Our target is the uncharacterized protein At1g05835 from Arabidopsis thaliana: AICEGKSSEPAVRQTQVKWREGKKFRVEVMNKCPMCPIINLRLKCQGFPQSLVDPTFLRVLSSSAGNCVVNDGLPLSPMQTLSFNYSNTHQFALRPLSWSFQCE

Our starting binder is this nanobody: QVQLQESGGGLVQPGGSLRLSCAASGFFSRFDWAYWVRQAPEKGLEWVSTINKDGSGTYYKDSVKGRFTVSRDNAKNTLYLQMNSLKPEDAAQYYCAALRITGRRVRSYRGQGTQVTVSS

Computed backbone of the complex, before any changes:
């Protein structure tokens, strides 16, 4: 079984978290496939600096090219959400760039 | 090496119930995800239901929500599918499957299947 024919693209959502000073954003990255883990998930992350996030959540391979690795490329289980926060004056655009499903 | 064996299939009238079991020959608690798929004649495999490692997350195909319940008993190395209010379109060969994730490696396992027939 394959996550084709319905949107198999992993979901990336960002929400602004309330706080007293500055802005903080919660990022949620979700494998929406009910059967297959995702491996080697990359996000388009133009301009995102590594200093804003622990690399185990999001590793910046190239800020200028906008290439970031989610979860060190390790599998995200079916329906799993990975969450992390960052603080910045504005929200960065984060969108899925590439991924592979490990369906048998 | 882990093997999965389904049982509990059979013939039932529309509106009836069946309980499928999937016995694992090894430590089922090590599987990160387990799920049921089904295949009707001349059709491809269709996902039915998924359950996470500790049973706290269950997921269902829309057409079976409210009628089917997936569960697991890790102490007994068994995955279950309770099927209520069965319809003719539920008739299929049902397979249990499981995933084990170890670091970067994903291993999958699938049983031989058990037949569910629904006839009026």
């Amino acid at each position: 079984a394959i996550c084709e024919g319905k949107s198999s693209e992993p979901a990336v959502r960002q929400t602004q978290v309330k706080w007293r000073e500055g802005k903080k954003f919660r990022v949620e990255v979700m494998n929406k496939c009910p059967m297959c883990p995702i491996i080697n998930l990359r996000l388009k992350c133009q301009g995102f600096p590594q200093s804003l996030v622990d690399p185990t959540f999001l590793r910046v391979l190239s800020s200028s090219a906008g290439n970031c690795v989610v979860n060190d490329g390790l599998p995200l289980s079916p329906m799993q959400t990975l969450s992390f926060n960052y603080s910045n004056t504005h929200q960065f655009a984060l969108r899925p760039l590439s991924w592979s499903f490990q369906c048998e | 090496q882990v093997q999965l064996q389904e049982s509990g299939g059979g013939l039932v009238q529309p509106g009836g119930s069946l309980r499928l079991s999937c016995a694992a020959s090894g430590f089922f608690s090590r599987f990160d995800w387990a799920y049921w798929v089904r295949q009707a004649p001349e059709k491809g495999l269709e996902w039915v239901s998924t359950i996470n490692k500790d049973g706290s997350g269950t997921y269902y195909k829309d057409s079976v929500k409210g009628r089917f319940t997936v569960s697991r008993d890790n102490a007994k190395n068994t995955l279950y599918l309770q099927m209520n209010s069965l319809k003719p379109e539920d008739a299929a060969q049902y397979y249990c499957a499981a995933l084990r994730i170890t670091g970067r490696r994903v291993r999958s396992y699938r049983g031989q299947g058990t037949q569910v027939t629904v006839s009026s």

Residues are numbered sequentially along each chain, with no antibody numbering scheme. Every complex we discuss is a computed model, and every binding outcome is a prediction drawn from those models, with nothing measured.

Let's begin with the site, which is mostly loops and rich in proline. One stretch of the target presents Pro34, Met35 and Pro37. Another runs from Asp72 through Leu74, Pro75, Ser77 and Pro78 to Met79, which lies in a strand. Beside them is the target's tail, Gln102 to Glu104.

In the starting complex, the binder's Tyr35, Val37 and Trp47 gather around target Met35, while its Trp33 and Tyr59 meet target Met79. The third binding loop, CDR3, lies across target Pro37 and Pro75. We compare each mutant with the best design so far, which I'll call the template.

## Mutant 1: positions 50 and 101

We change threonine 50 to tryptophan in CDR2 and isoleucine 101 to leucine in CDR3. Computed binding goes down sharply.

In the template, Thr50 makes a hydrogen bond to the backbone of target Pro34, and Ile101 rests against target Pro37 and Pro75. The mutant cannot be placed reliably on the target, so its contacts are unknown. Tryptophan may be too big for the threonine's space, but we cannot separate its effect from the leucine's. We keep the starting design.

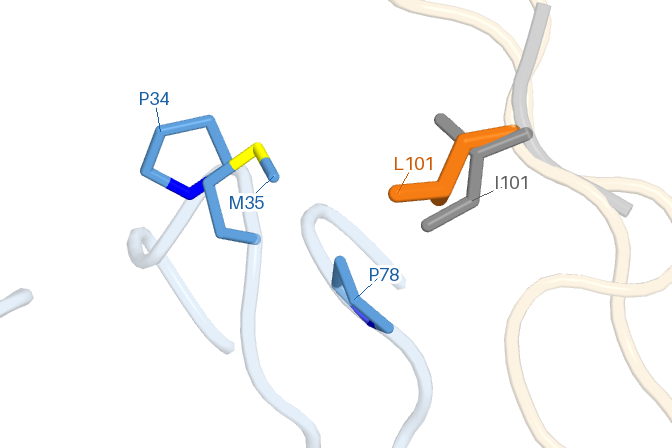
Isoleucine 101 to leucine near target Pro34, Met35 and Pro78, with the template overlaid on the mutant's pose, the old side chain gray, the new one orange and target residues blue. These views use one predicted model apiece and draw its polar contacts as dashes; the text goes by what most predictions agree on, which may be fewer bonds.

## Mutant 2: position 106

Now take valine 106 to alanine, in CDR3. With this replacement, computed binding goes down.

The branched valine touches target Pro37, Pro75 and Gln102, bridging separate stretches of the site. Alanine's single methyl group probably cannot fill that space, although the modeled complex is too uncertain to confirm it. The template stays.

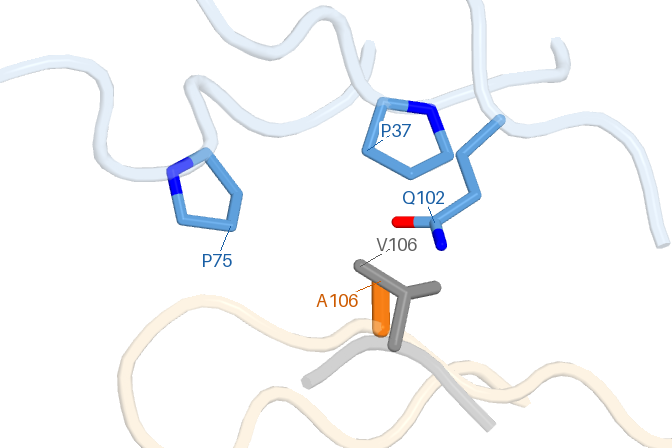
Valine 106 to alanine, with target Pro37, Pro75 and Gln102.

## Mutant 3: positions 33 and 106

Here tryptophan 33 to tyrosine, in CDR1, comes together with valine 106 to alanine. Again computed binding goes down.

The template's Trp33 lies against target Ser77, Pro78 and Met79 and hydrogen-bonds to the serine. Tyrosine is also aromatic and can donate a hydrogen bond, but it covers less surface. We have no dependable structure for this mutant, so we can say only that, on this template, tyrosine does not make up for the alanine. Neither is kept.

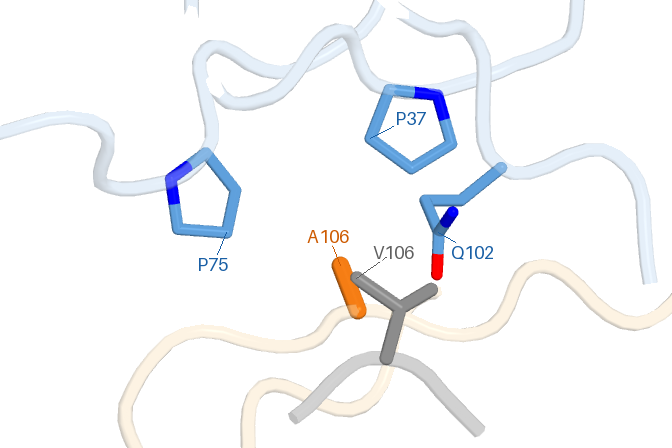
The valine 106 to alanine replacement in this pair, beside target Pro37, Pro75 and Gln102.

## Mutant 4: positions 101 and 104

Within CDR3, we change isoleucine 101 to tryptophan and arginine 104 to lysine. The pair sends computed binding down.

Before the change, Ile101 sits on target Pro37 and Pro75, while Arg104 leans on target Leu74 and hydrogen-bonds to the backbone of Asp72. Afterward, the binder's position is uncertain. Tryptophan might crowd the prolines, or lysine, despite keeping the charge, might lack arginine's reach and bonding geometry. We leave both behind.

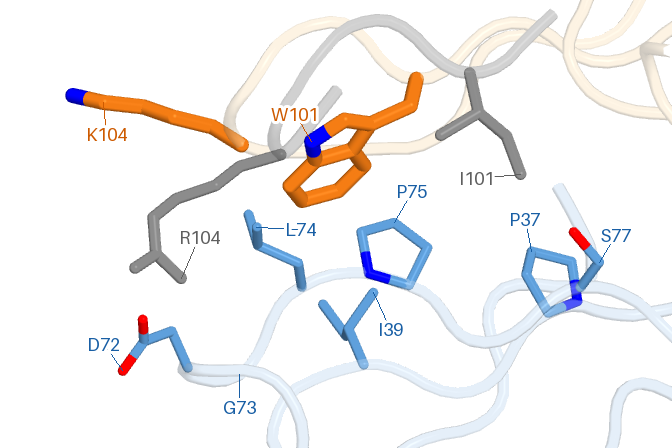
Isoleucine 101 to tryptophan and arginine 104 to lysine, with target Pro37, Ile39, Asp72 through Pro75, and Ser77.

## Mutant 5: position 103

What about glycine 103 to methionine, also in CDR3? Computed binding goes down, and the template is unchanged.

Glycine only grazes target Leu74 and Pro75, and methionine does no more. Elsewhere, binder Arg110 even gains a salt bridge to target Glu104, so the contacts don't explain the decline. One possibility is that the loop benefits from glycine's backbone freedom.

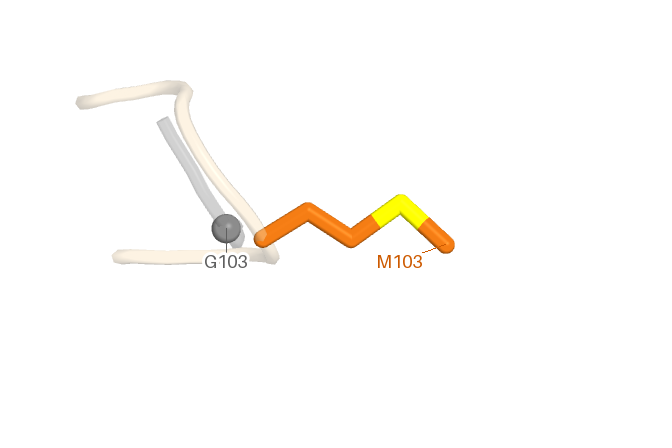
Glycine 103 to methionine, with no target residue near enough to draw.

## Mutant 6: position 50

Back in CDR2, we change threonine 50 to methionine. Computed binding goes a long way down.

Methionine has no hydroxyl to reproduce threonine's hydrogen bond to the backbone of target Pro34, and no trustworthy arrangement of the complex emerges. Both larger residues tried here accompany a steep loss, this time with no second replacement involved. I infer that the position suits a small polar side chain. Thr50 stays.

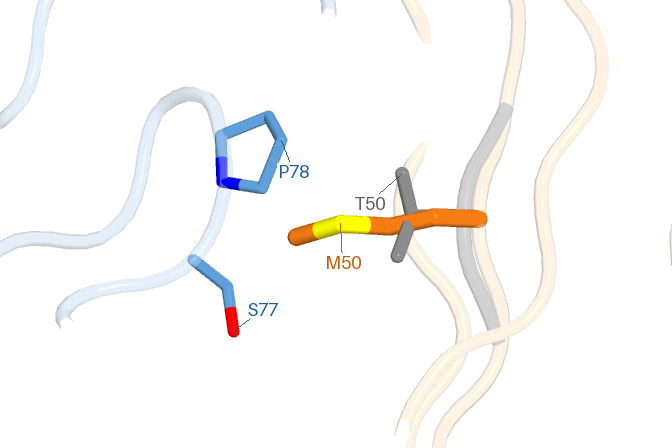
Threonine 50 to methionine near target Ser77 and Pro78, with the template superimposed on the mutant's pose.

## Mutant 7: position 59

Still in CDR2, we take tyrosine 59 to valine. Down goes computed binding, by a large margin.

The template's tyrosine lies against target Met79, and aromatic rings make good partners for methionine's polarizable sulfur. Valine is hydrophobic too, but probably too short to reach. That remains an inference, because the mutant has no well-defined placement. We retain the tyrosine.

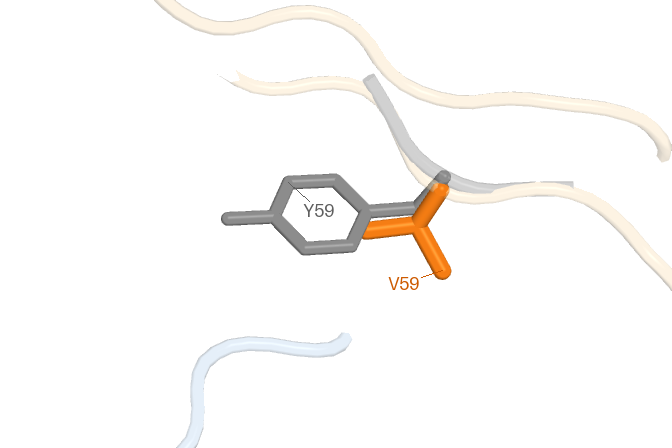
Tyrosine 59 to valine, with the template overlaid on the mutant's pose and no target residue close enough to show.

## Mutant 8: positions 28 and 57

This mutant combines phenylalanine 28 to isoleucine in CDR1 with glycine 57 to lysine in CDR2. Computed binding holds about level.

Neither position keeps a steady contact with the target, before or after. There is some rearrangement elsewhere: binder Trp33 trades its packing against target Ser77 for packing against Pro34 and a hydrogen bond to that residue's backbone, and the backbone of binder Ser108 bonds to target Glu104. These shifts bring no clear benefit, so the template stands.

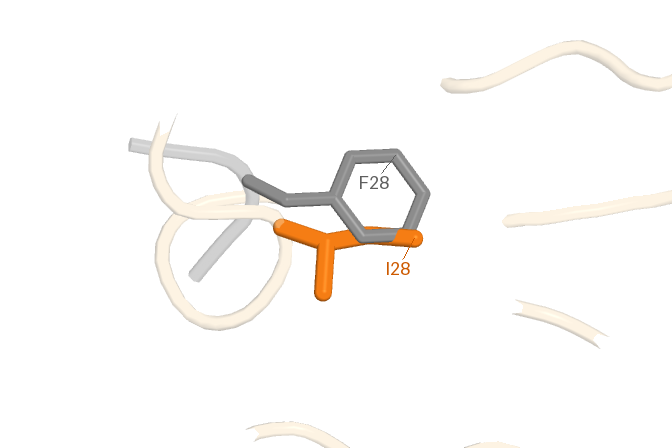
Phenylalanine 28 to isoleucine, with no target residue within drawing range.

## Mutant 9: position 108

Next is serine 108 to phenylalanine, in CDR3. Computed binding goes up sharply.

The serine only brushes target Glu104. Phenylalanine presses against target Pro37, Gln102, Cys103 and Glu104, spanning a proline loop and the tail. A broad, flat ring can cover both a proline and the nonpolar parts of polar residues, and burying that surface is the likely source of the gain. Because this is a lone replacement, we can give it the credit. The Phe108 mutant becomes our template.

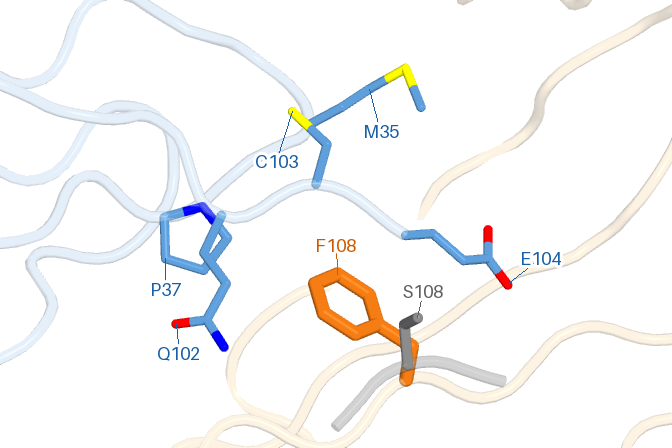
Serine 108 to phenylalanine, among target Met35, Pro37, Gln102, Cys103 and Glu104.

## Mutant 10: position 104

On that template, we change arginine 104 to methionine in CDR3, and computed binding goes down.

Here the arginine rests on target Leu74. Methionine keeps that contact and adds target Ile39, which sounds attractive. But binder Val106 loses its packing against target Pro75 and Gln102, suggesting that the local gain comes at a cost to the rest of the loop. The loss of arginine's polar tip may matter too. We keep Arg104.

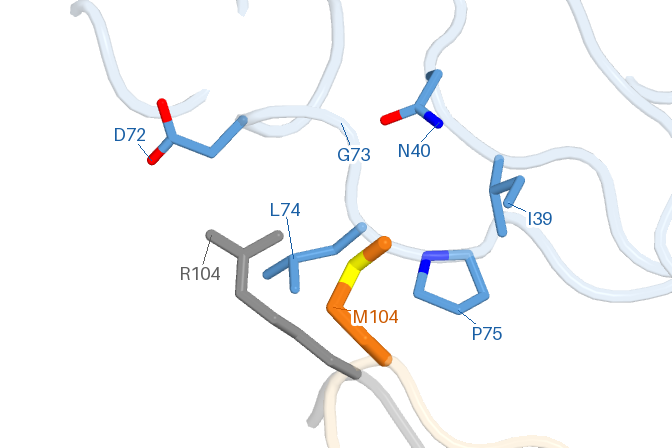
Arginine 104 to methionine, with target Ile39, Asn40 and Asp72 through Pro75.

## Mutant 11: positions 33 and 106

Tryptophan 33 to tyrosine and valine 106 to alanine return, now alongside Phe108. Computed binding goes up slightly.

Tyr33 still lies against target Ser77 and Pro78. It gives up the Met79 contact and exchanges the hydrogen bond to Ser77 for one to the Pro78 backbone. Ala106 loses valine's packing, but its backbone bonds to target Gln102. Elsewhere, binder Tyr35 bonds to the backbone of target Met35, binder Phe108 reaches that same methionine, and binder Leu45 meets target Ile2. Binder Ile101 leaves target Pro37 and Pro75.

Remember that this pair lowers computed binding in the starting design. Perhaps Phe108 anchors the interface well enough to let it readjust. We carry both replacements forward, without crediting either alone.

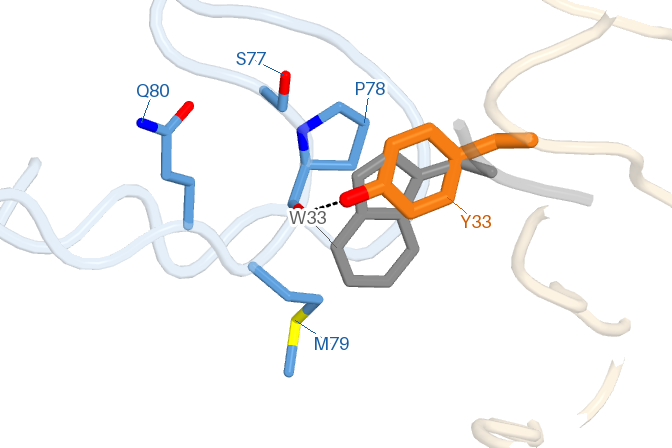
Tryptophan 33 to tyrosine, beside target Ser77, Pro78, Met79 and Gln80.

## Mutant 12: position 54

We turn to aspartate 54 to serine, in CDR2. Computed binding is essentially unchanged.

Neither side chain engages the target consistently. A salt bridge does appear between binder Arg104 and target Asp72, but it brings no evident overall gain. The template keeps its aspartate.

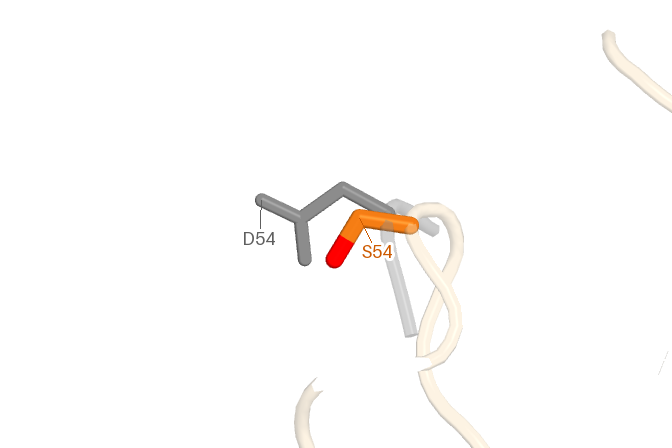
Aspartate 54 to serine, with no target residue close enough to appear.

## Mutant 13: positions 57 and 106

Now we pair glycine 57 to lysine in CDR2 with alanine 106 to valine in CDR3. Together they take computed binding up.

The restored valine again fits against target Pro37, Pro75 and Gln102, while keeping the backbone hydrogen bond to Gln102. Nearby, binder Arg104 shifts its packing from target Leu74 to Gly73. Lys57, like the glycine before it, has no lasting target contact. Valine is therefore the more plausible contributor, although no mutant isolates it on this template. Both replacements go into the new template.

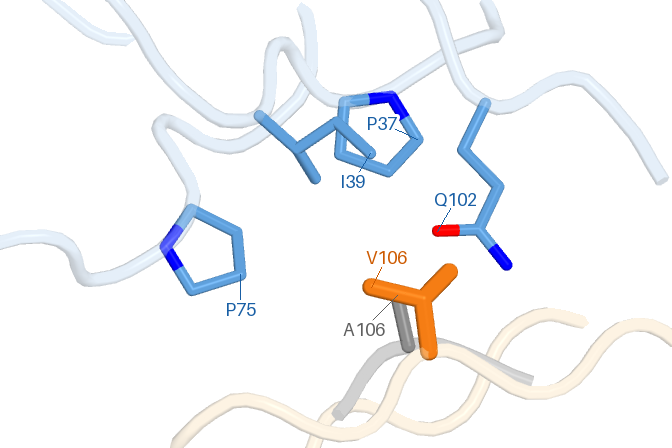
Alanine 106 to valine, with target Pro37, Ile39, Pro75 and Gln102.

## Mutant 14: position 104

Consider arginine 104 to asparagine, in CDR3. Computed binding goes down steeply.

In this template, arginine hydrogen-bonds to the backbones of target Asp72 and Gly73 and lies against Gly73. Asparagine can donate hydrogen bonds, but it is much shorter and uncharged, and the mutant's contacts cannot be assigned with confidence. Taken with the methionine mutant and the pair containing lysine, this suggests that arginine's length and its bonding tip both matter. Arg104 remains.

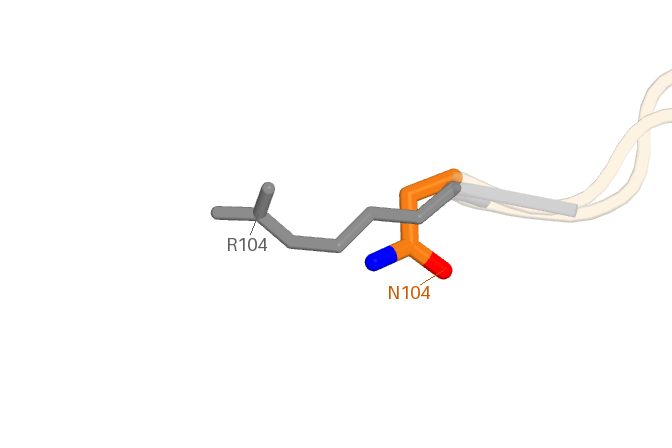
Arginine 104 to asparagine, with the template laid over the mutant's pose and no target residue near enough to include.

## Mutant 15: positions 31 and 108

We change phenylalanine 31 to leucine in CDR1 and phenylalanine 108 to lysine in CDR3. Computed binding goes far down.

Position 31 makes no stable target contact with either side chain. Lys108 lies along target Gln102 and Cys103 and bonds to their backbones, but loses the ring's contacts with Met35, Pro37 and Glu104. Binder Ile101 and Arg104 pick up packing against target Pro75 and Leu74, respectively. Meanwhile, binder Tyr35 and Arg104 lose their bonds to the backbones of target Met35 and Gly73, and binder Trp47 parts from target Ile2.

The new polar contacts probably cannot repay the lost aromatic packing, though Leu31 may also contribute. We keep the template.

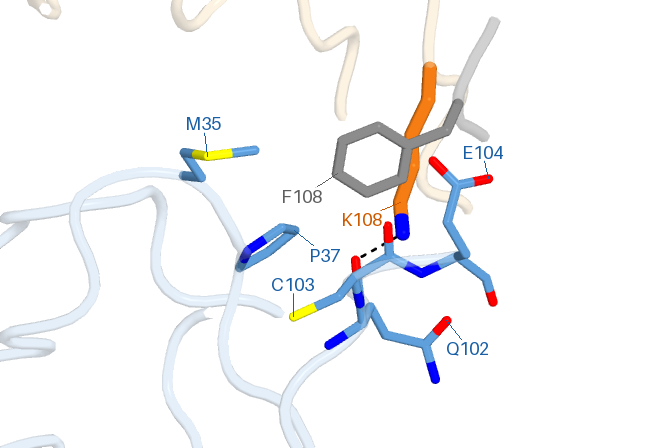
Phenylalanine 108 to lysine, among target Met35, Pro37, Gln102, Cys103 and Glu104.

## The design and what the target wants

The best design overall is mutant 13: QVQLQESGGGLVQPGGSLRLSCAASGFFSRFDYAYWVRQAPEKGLEWVSTINKDGSKTYYKDSVKGRFTVSRDNAKNTLYLQMNSLKPEDAAQYYCAALRITGRRVRFYRGQGTQVTVSS

It carries tryptophan 33 to tyrosine, glycine 57 to lysine and serine 108 to phenylalanine. Its computed binding is far above that of the start, and its interface is predicted with confidence.

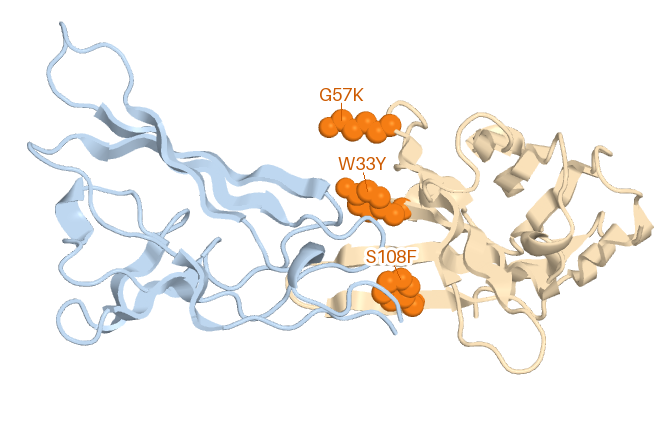
The whole final complex, with the target pale blue, the binder pale orange and the side chains that differ from the start as orange spheres.

So what do the predictions favor? First, they favor nonpolar cover for the target's prolines and methionines. The clearest case is an aromatic ring at binder position 108, reaching from target Met35 and Pro37 to the tail. A branched valine at 106 fits against target Pro37, Pro75 and Gln102, and a tyrosine at 59 meets target Met79. Binder Tyr35, Val37 and Trp47 surround target Met35, and binder Leu99 covers target Pro37 and Pro78, though no mutant tests these residues.

Second, they favor side chains that can hydrogen-bond to the target's loop backbone: a small threonine at binder position 50 for Pro34, and a long arginine at 104 for Asp72 and Gly73. Tyrosine at 33 bonds to target Pro78, but is supported only in designs that also have Phe108.

The predictions argue against bulk at 50, methionine at 103, a short side chain at 59, replacing Arg104 and, probably, lysine at 108. Replacements confined to positions away from the interface make little difference. Judge any new contact by what the rest of the binder gives up to make it.